The target is S-protein homolog 13 (SPH13) from Arabidopsis thaliana.

Target sequence: GRLELKNEISGVASVRKAKLAVRCWSNEDDLGWNMLKPKQSRIWKFTTMNMWPFQKTEFRCQFRSGFGTTNEDVVTVFSVKDGFRKQCGVGGDECFWVAKRDGFYLRRIVKDGGGDSRKKYVDVLKSKWVWKW

Starting nanobody, numbered sequentially along the chain: QVQLQESGGGLVQAGGSLRLSCAASGFTFWEYIMGWYRQAPGKEREFVAAISEQDSTYYADSVKGRFTISRDNAKNTVYLQMNSLKPEDTAVYYCATIDFDFEDWEWKTSHWGQGTQVTVSS

Structure prediction before any mutation:
């Protein structure tokens, strides 16, 4: 499987407002808070297991942008559960997430039925940035 | 250089109203979360209200339903409409910018105004 998280926050007067704080963890690893610069990606490549006791592959993240957080503080960004995989689009083994100026998006890969080898994307809003005191 | 200047404070009877203003300069106002804080004598400064760059509003429980924060991006000004004032609202009121700090991983006020006194008499 593959998980990509990309910071595409742009259209801001200050570079500082385009930074994204992210803390992601899986069942085994917690990497703590890290900063994604504008246009920077974080990529995880892993083998998914869907057999007991290994059926629980999940990645969860928290986000802090210059404009707030996601509506739910903890966002599941990858899971081996069938309902979740379908959200990521074709194949369900690769999930792409994109932070933009106005919110956090799931980037779905859609099939190109025209015989062209280029992949196409549709960005689906997951959460606007919200500020919670 | 960031500048925040509060105005509109004064003496008012309990149950009365005041409208505070905070004129801002030296930064791109519409990109910032703006907040109001207050400090009573001998107490720590406390949160009152905030408004995001997308006009979402947040209030301390003690002022919900009585105070309204708003902003005018064309005038670089944030407002606090204070209704049904109580003697407990007596304080110096401060305008501030609010940002996420990437060194400490927390939300911080980054710039403060000089404050305006609000006094509510019984």
């Amino acid at each position: 499987g593959r998980l990509e998280l990309k910071n595409e926050i742009s259209g801001v007067a200050s570079v500082r407002k385009a930074k994204l704080a992210v803390r992601c963890w899986s069942n085994e690893d917690d990497l703590g808070w890290n900063m994604l610069k504008p246009k920077q990606s974080r990529i995880w490549k892993f083998t998914t297991m869907n057999m007991w006791p290994f059926q629980k592959t999940e990645f969860r993240c928290q986000f802090r942008s210059g404009f707030g957080t996601t509506n739910e503080d903890v966002v599941t960004v990858f899971s081996v559960k069938d309902g979740f995989r379908k959200q990521c689009g074709v194949g369900g083994d690769e999930c792409f997430w994109v932070a933009k100026r106005d919110g956090f998006y799931l980037r779905r890969i859609v099939k190109d039925g025209g015989g062209d080898s280029r992949k196409k994307y549709v960005d689906v809003l997951k959460s606007k940035w919200v500020w919670k005191w | 250089q960031v500048q925040l200047q509060e105005s509109g404070g004064g003496l008012v009877q309990a149950g009365g109203s005041l409208r505070l203003s905070c004129a801002a300069s030296g930064f791109t106002f519409w990109e910032y979360i703006m907040g109001w804080y207050r400090q009573a004598p001998g107490k720590e400064r406390e949160f009152v209200a905030a408004i995001s760059e997308q006009d979402s509003t947040y209030y301390a429980d003690s002022v919900k339903g009585r105070f309204t924060i708003s902003r005018d991006n064309a005038k670089n000004t944030v407002y606090l409409q204070m209704n049904s004032l109580k003697p407990e609202d007596t304080a110096v009121y401060y305008c501030a910018t609010i940002d996420f700090d990437f060194e400490d991983w927390e939300w911080k006020t980054s710039h403060w105004g000089q404050g305006t006194q609000v006094t509510v008499s019984s």

All structures and changes in binding described here are computed predictions, not measurements.

## Candidate 1: T109S

The CDR3 replacement T109S is predicted to impair binding, so the starting design remains the incumbent. Thr109 has no stable contact with the target, yet removing its methyl group leaves the nanobody without a reliable placement. The contacts do not explain why.

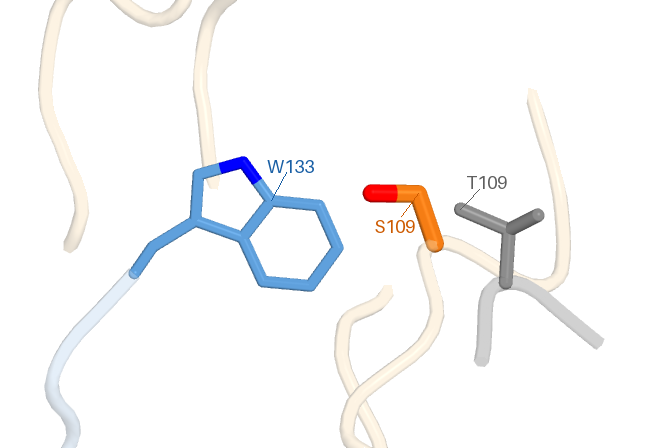
T109S, with the old side chain in gray, the new one in orange and target Trp133 in blue. These views use one predicted model apiece and draw its polar contacts as dashes; the text counts only contacts that most of the models share.

## Candidate 2: W105L and W107Y

With W105L and W107Y in CDR3, the design ranks about level with the incumbent, which is retained. Trp105 lies against target Ala21, Trp33, Asn34 and Met35, whereas the smaller leucine reaches only Trp33. Tyr107 preserves the packing of Trp107 on target Gly68 and Trp131 and adds hydrogen bonds to the backbone of Ser65 and Gly68. A loss at one position may offset a gain at the other.

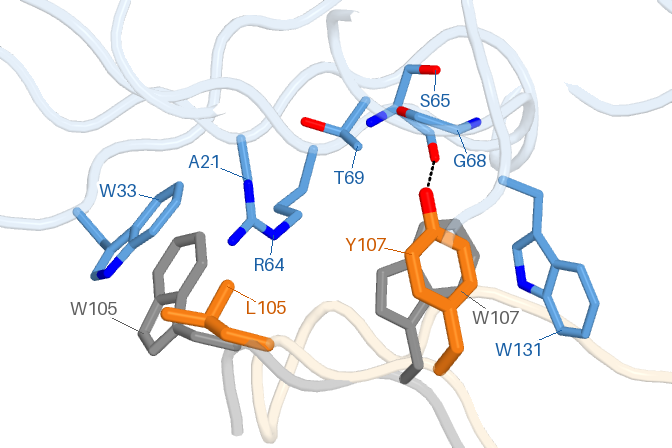
W105L and W107Y with target Ala21, Trp33, Ser65, Gly68 and Trp131.

## Candidate 3: W107Y and T109F

Pairing W107Y with T109F is expected to enhance affinity, and both are carried forward. Tyr107 again bonds to the target backbone and now also touches Arg64 and Thr69. Phe109 reaches target Trp133, which threonine did not, while binder Tyr37 loses that contact. The hydrogen bonds and aromatic packing may both help, but neither replacement is tested alone.

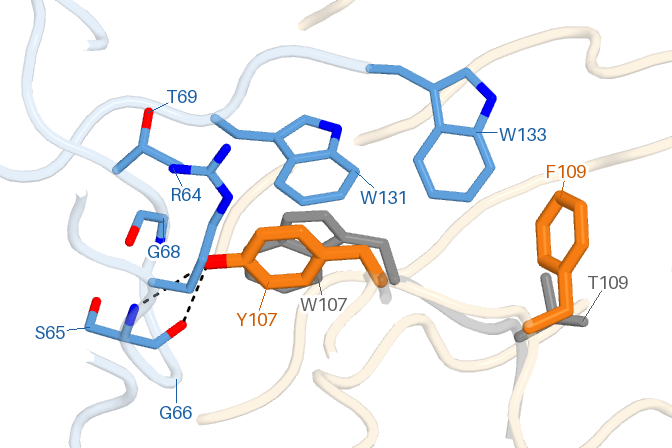
W107Y and T109F with target Arg64, Ser65, Gly68, Thr69, Trp131 and Trp133.

## Candidate 4: F100S and Y107W

F100S with the reversal Y107W, both in CDR3, ranks far worse than the incumbent and yields no dependable model of the complex. Serine lacks the ring that Phe100 rests against target Ala21 and Arg64, and tryptophan lacks the hydroxyl of Tyr107. Either loss could contribute.

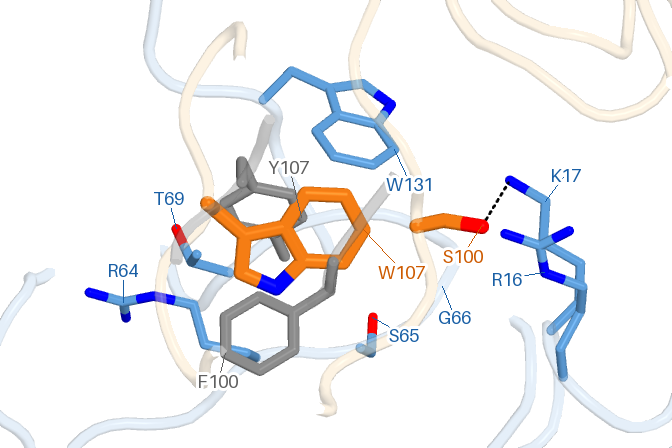
F100S and Y107W with target Arg64, Ser65, Thr69 and Trp131.

## Candidate 5: D99W

D99W in CDR3 is predicted to impair binding severely and is discarded. Asp99 only grazes target Arg16 and Lys17 in the incumbent, but with tryptophan the nanobody cannot be placed with confidence. A small acidic side chain probably suits these basic neighbors better than a bulky neutral ring.

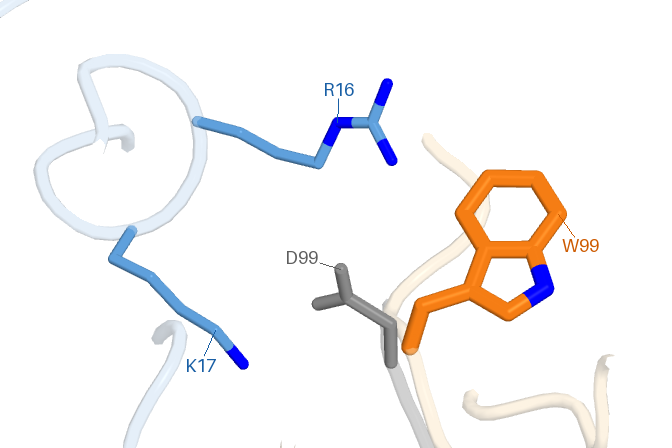
D99W with target Arg16 and Lys17.

## Candidate 6: D99S and Y107W

Expected affinity falls sharply when D99S is combined with Y107W, and the incumbent stands. The bound arrangement is again uncertain. Serine removes the charge near target Arg16 and Lys17 without adding bulk, but its effect cannot be separated from the loss of Tyr107 and its hydrogen bonds.

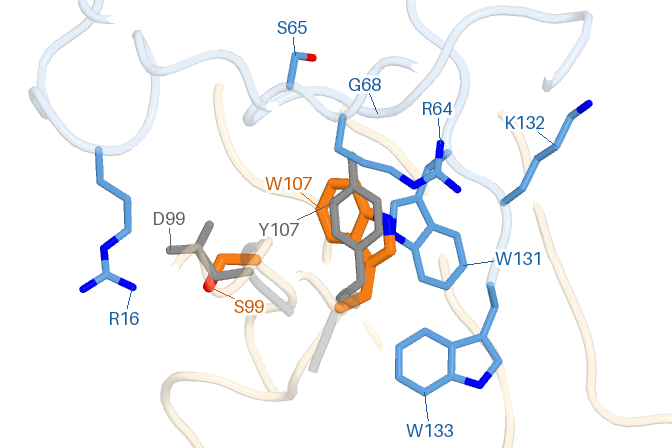
D99S and Y107W with target Arg16, Arg64, Ser65, Gly68 and Trp131.

## Candidate 7: S110D

S110D in CDR3 ranks slightly better and joins the incumbent. Ser110 has no lasting partner on the target, whereas aspartate forms a salt bridge with target Arg16. Binder Phe102 also regains a contact with target Leu20. The modest gain plausibly comes from matching the charge of this basic helical patch.

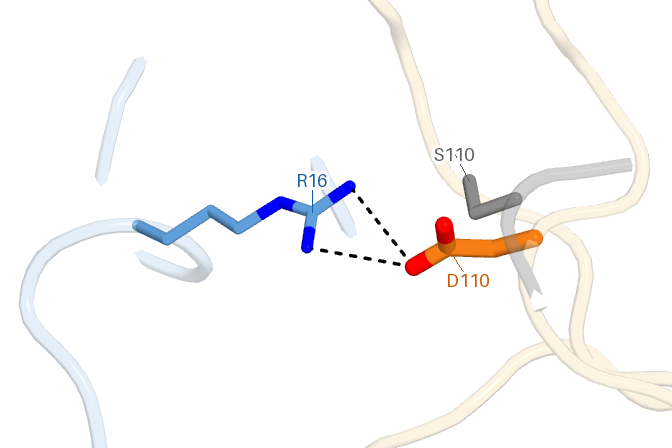
S110D with target Arg16.

## Candidate 8: F102Y and W105L

Together, the CDR3 replacements F102Y and W105L are expected to reduce affinity greatly, and neither is kept. Tyr102 gains hydrogen bonds to the backbone of target Lys19 and Gly66 but loses the contact of phenylalanine with Leu20. Leu105 again holds only target Trp33, giving up Ala21, Asn34 and Met35. Elsewhere, contacts with target Phe67, Arg101 and Trp131 are lost. The new hydrogen bonds apparently fail to make up for the thinner packing, though neither replacement can be singled out.

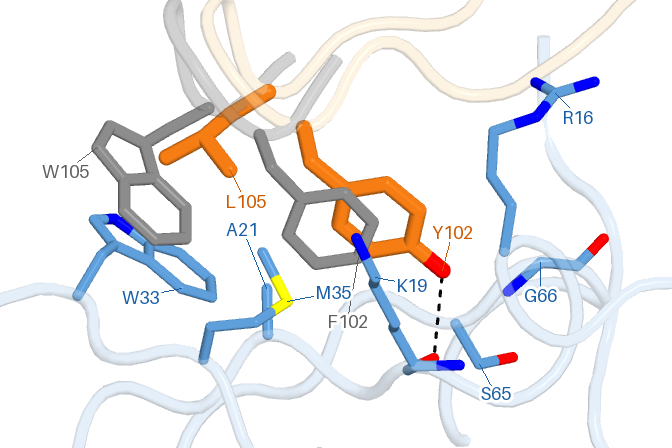
F102Y and W105L with target Lys19, Ala21, Trp33, Met35 and Gly66.

## Candidate 9: D99W

D99W, now in a design carrying Asp110, again ranks far worse and is rejected. In this incumbent, Asp99 forms salt bridges with target Arg16 and Lys17. Tryptophan still touches Arg16 but forms neither bridge. The nanobody also shifts, bringing its Ile33, Ala50 and Ser52 onto target Trp133 and pulling its Phe47 away. The acid at position 110 does not appear to rescue this replacement.

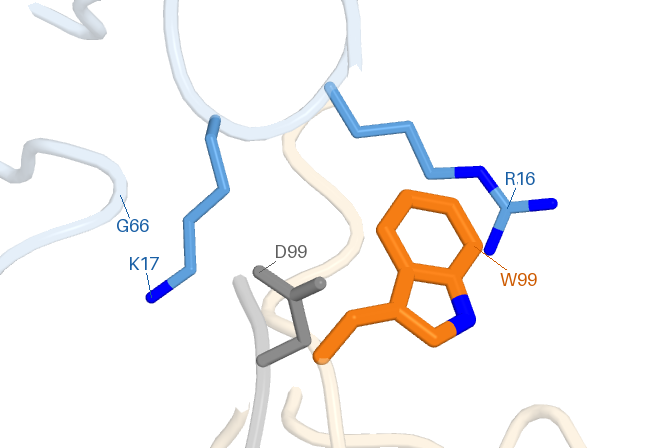
D99W with target Arg16, Lys17 and Gly66.

## Candidate 10: E53T and Q54N

In CDR2, E53T and Q54N are predicted to improve binding, making this the new incumbent. Thr53 stays against target Phe67 but gives up the salt bridge from Glu53 to target Arg101. Gln54 only brushes the target, whereas the shorter Asn54 hydrogen-bonds to the backbone of target Trp129. That bond may outweigh the lost charge pair, although the two replacements are not assessed separately.

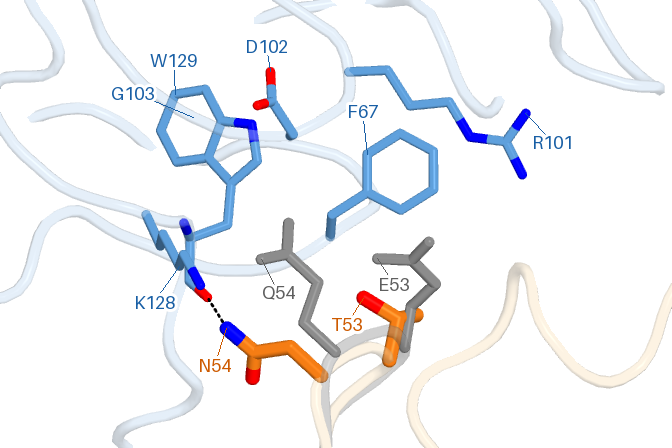
E53T and Q54N with target Phe67, Arg101, Asp102, Lys128 and Trp129.

## Candidate 11: S56N

S56N in CDR2 leaves predicted binding essentially unchanged and is not adopted. Asparagine keeps the hydrogen bond that serine makes to the backbone of target Trp131 and adds packing against Val130. Losses elsewhere, including a salt bridge between binder Glu31 and target Arg101, may cancel that gain.

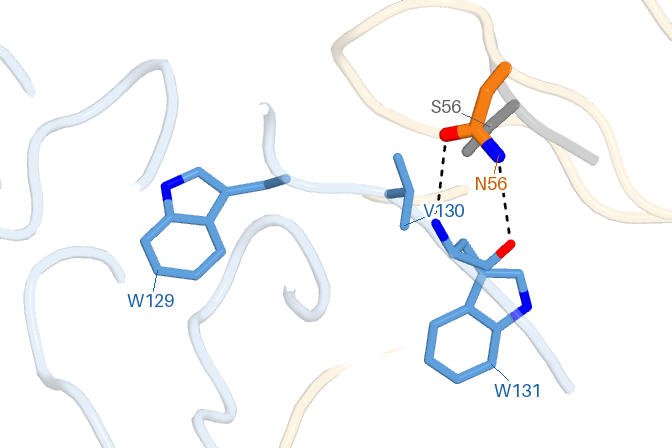
S56N with target Trp129, Val130 and Trp131.

## Candidate 12: S52Y

The candidate with S52Y in CDR2 ranks worse, so serine stays. Ser52 scarcely reaches target Trp131, while tyrosine lies against Val130 and Trp131 and bonds to the backbone of Trp131 and Lys132. However, binder Asn54 loses its hydrogen bond, Ala50 its packing and Glu31 its salt bridge. The large ring seems to gain its contacts at the expense of existing ones.

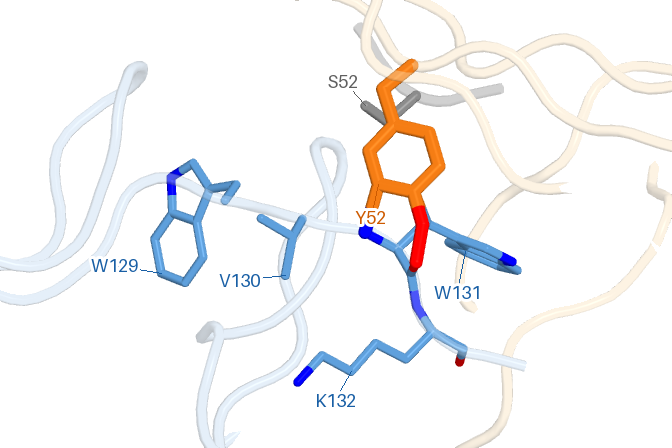
S52Y with target Trp129, Val130, Trp131 and Lys132.

## Candidate 13: S56H

S56H is expected to enhance affinity and is carried forward. Histidine trades the serine hydrogen bond to the backbone of target Trp131 for packing against Val130 and Lys132. Since asparagine keeps the bond and reaches Val130 without benefit, a ring spanning both target residues may be what counts.

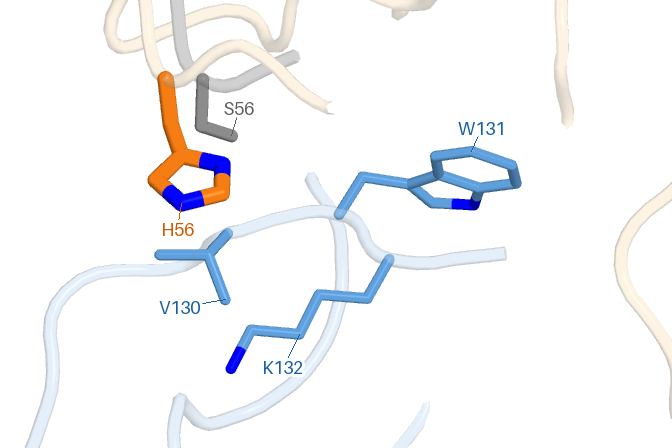
S56H with target Val130, Trp131 and Lys132.

## Candidate 14: Y58F and D99W

Y58F in CDR2 with D99W in CDR3 is predicted to impair binding greatly, leaving the incumbent in place. No trustworthy complex emerges. Tyr58 lies along target Trp131, Lys132 and Trp133, and Asp99 pairs with target Arg16 and Lys17. D99W alone ranks far worse in earlier incumbents and could account for this result, so the value of the Tyr58 hydroxyl remains unknown.

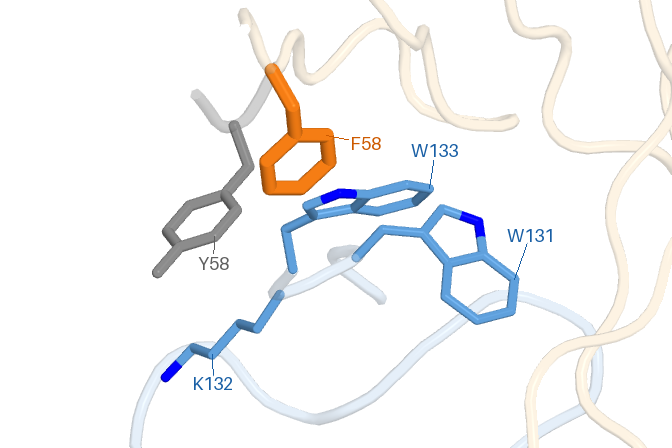
Y58F with target Trp131, Lys132 and Trp133.

## The final design and what the predictions favor

Candidate 13 is the best overall. It carries E53T, Q54N, S56H, W107Y, T109F and S110D, ranks far better than the start and has a confidently predicted interface.

Final sequence: QVQLQESGGGLVQAGGSLRLSCAASGFTFWEYIMGWYRQAPGKEREFVAAISTNDHTYYADSVKGRFTISRDNAKNTVYLQMNSLKPEDTAVYYCATIDFDFEDWEYKFDHWGQGTQVTVSS

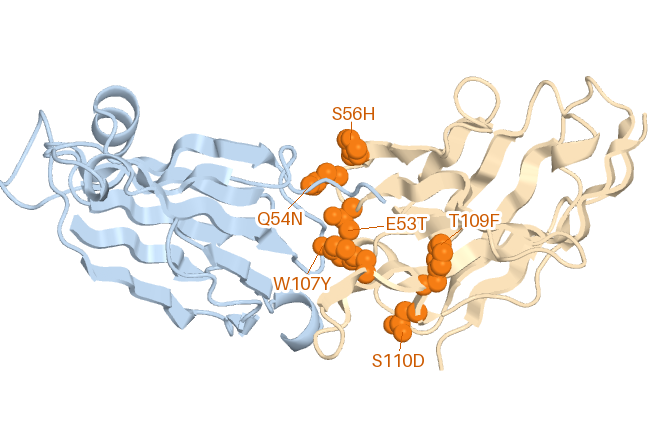
The final complex, with the target in pale blue, the binder in pale orange and side chains that differ from the start as orange spheres.

The predictions favor an aromatic CDR3. Binder Phe100, Phe102 and Trp105 cover the surface around target Ala21, extending to Met35 and Arg64. Tyr107 combines packing with hydrogen bonds to the backbone of target Ser65 and Gly68, and Phe109 meets target Trp133. Acidic side chains are favored opposite target Arg16 and Lys17, chiefly at binder position 99, with a small gain at 110. In CDR1, Glu31 adds backbone bonding and a salt bridge to target Arg101.

The target's C-terminal loop calls for nonpolar cover, with binder Ile33, Phe47, Ala50, Tyr58 and Ile98 gathered around its Trp131. Nearby, the better-ranked designs have compact polar residues at binder positions 52 to 54 and histidine at 56.

The predictions disfavor tryptophan at 99, tyrosine at 52 and serine at 109. Shrinking the aromatics at 100 or 105 also looks risky, although that evidence comes only from paired replacements. Added contacts at one position need not improve predicted binding when they displace others.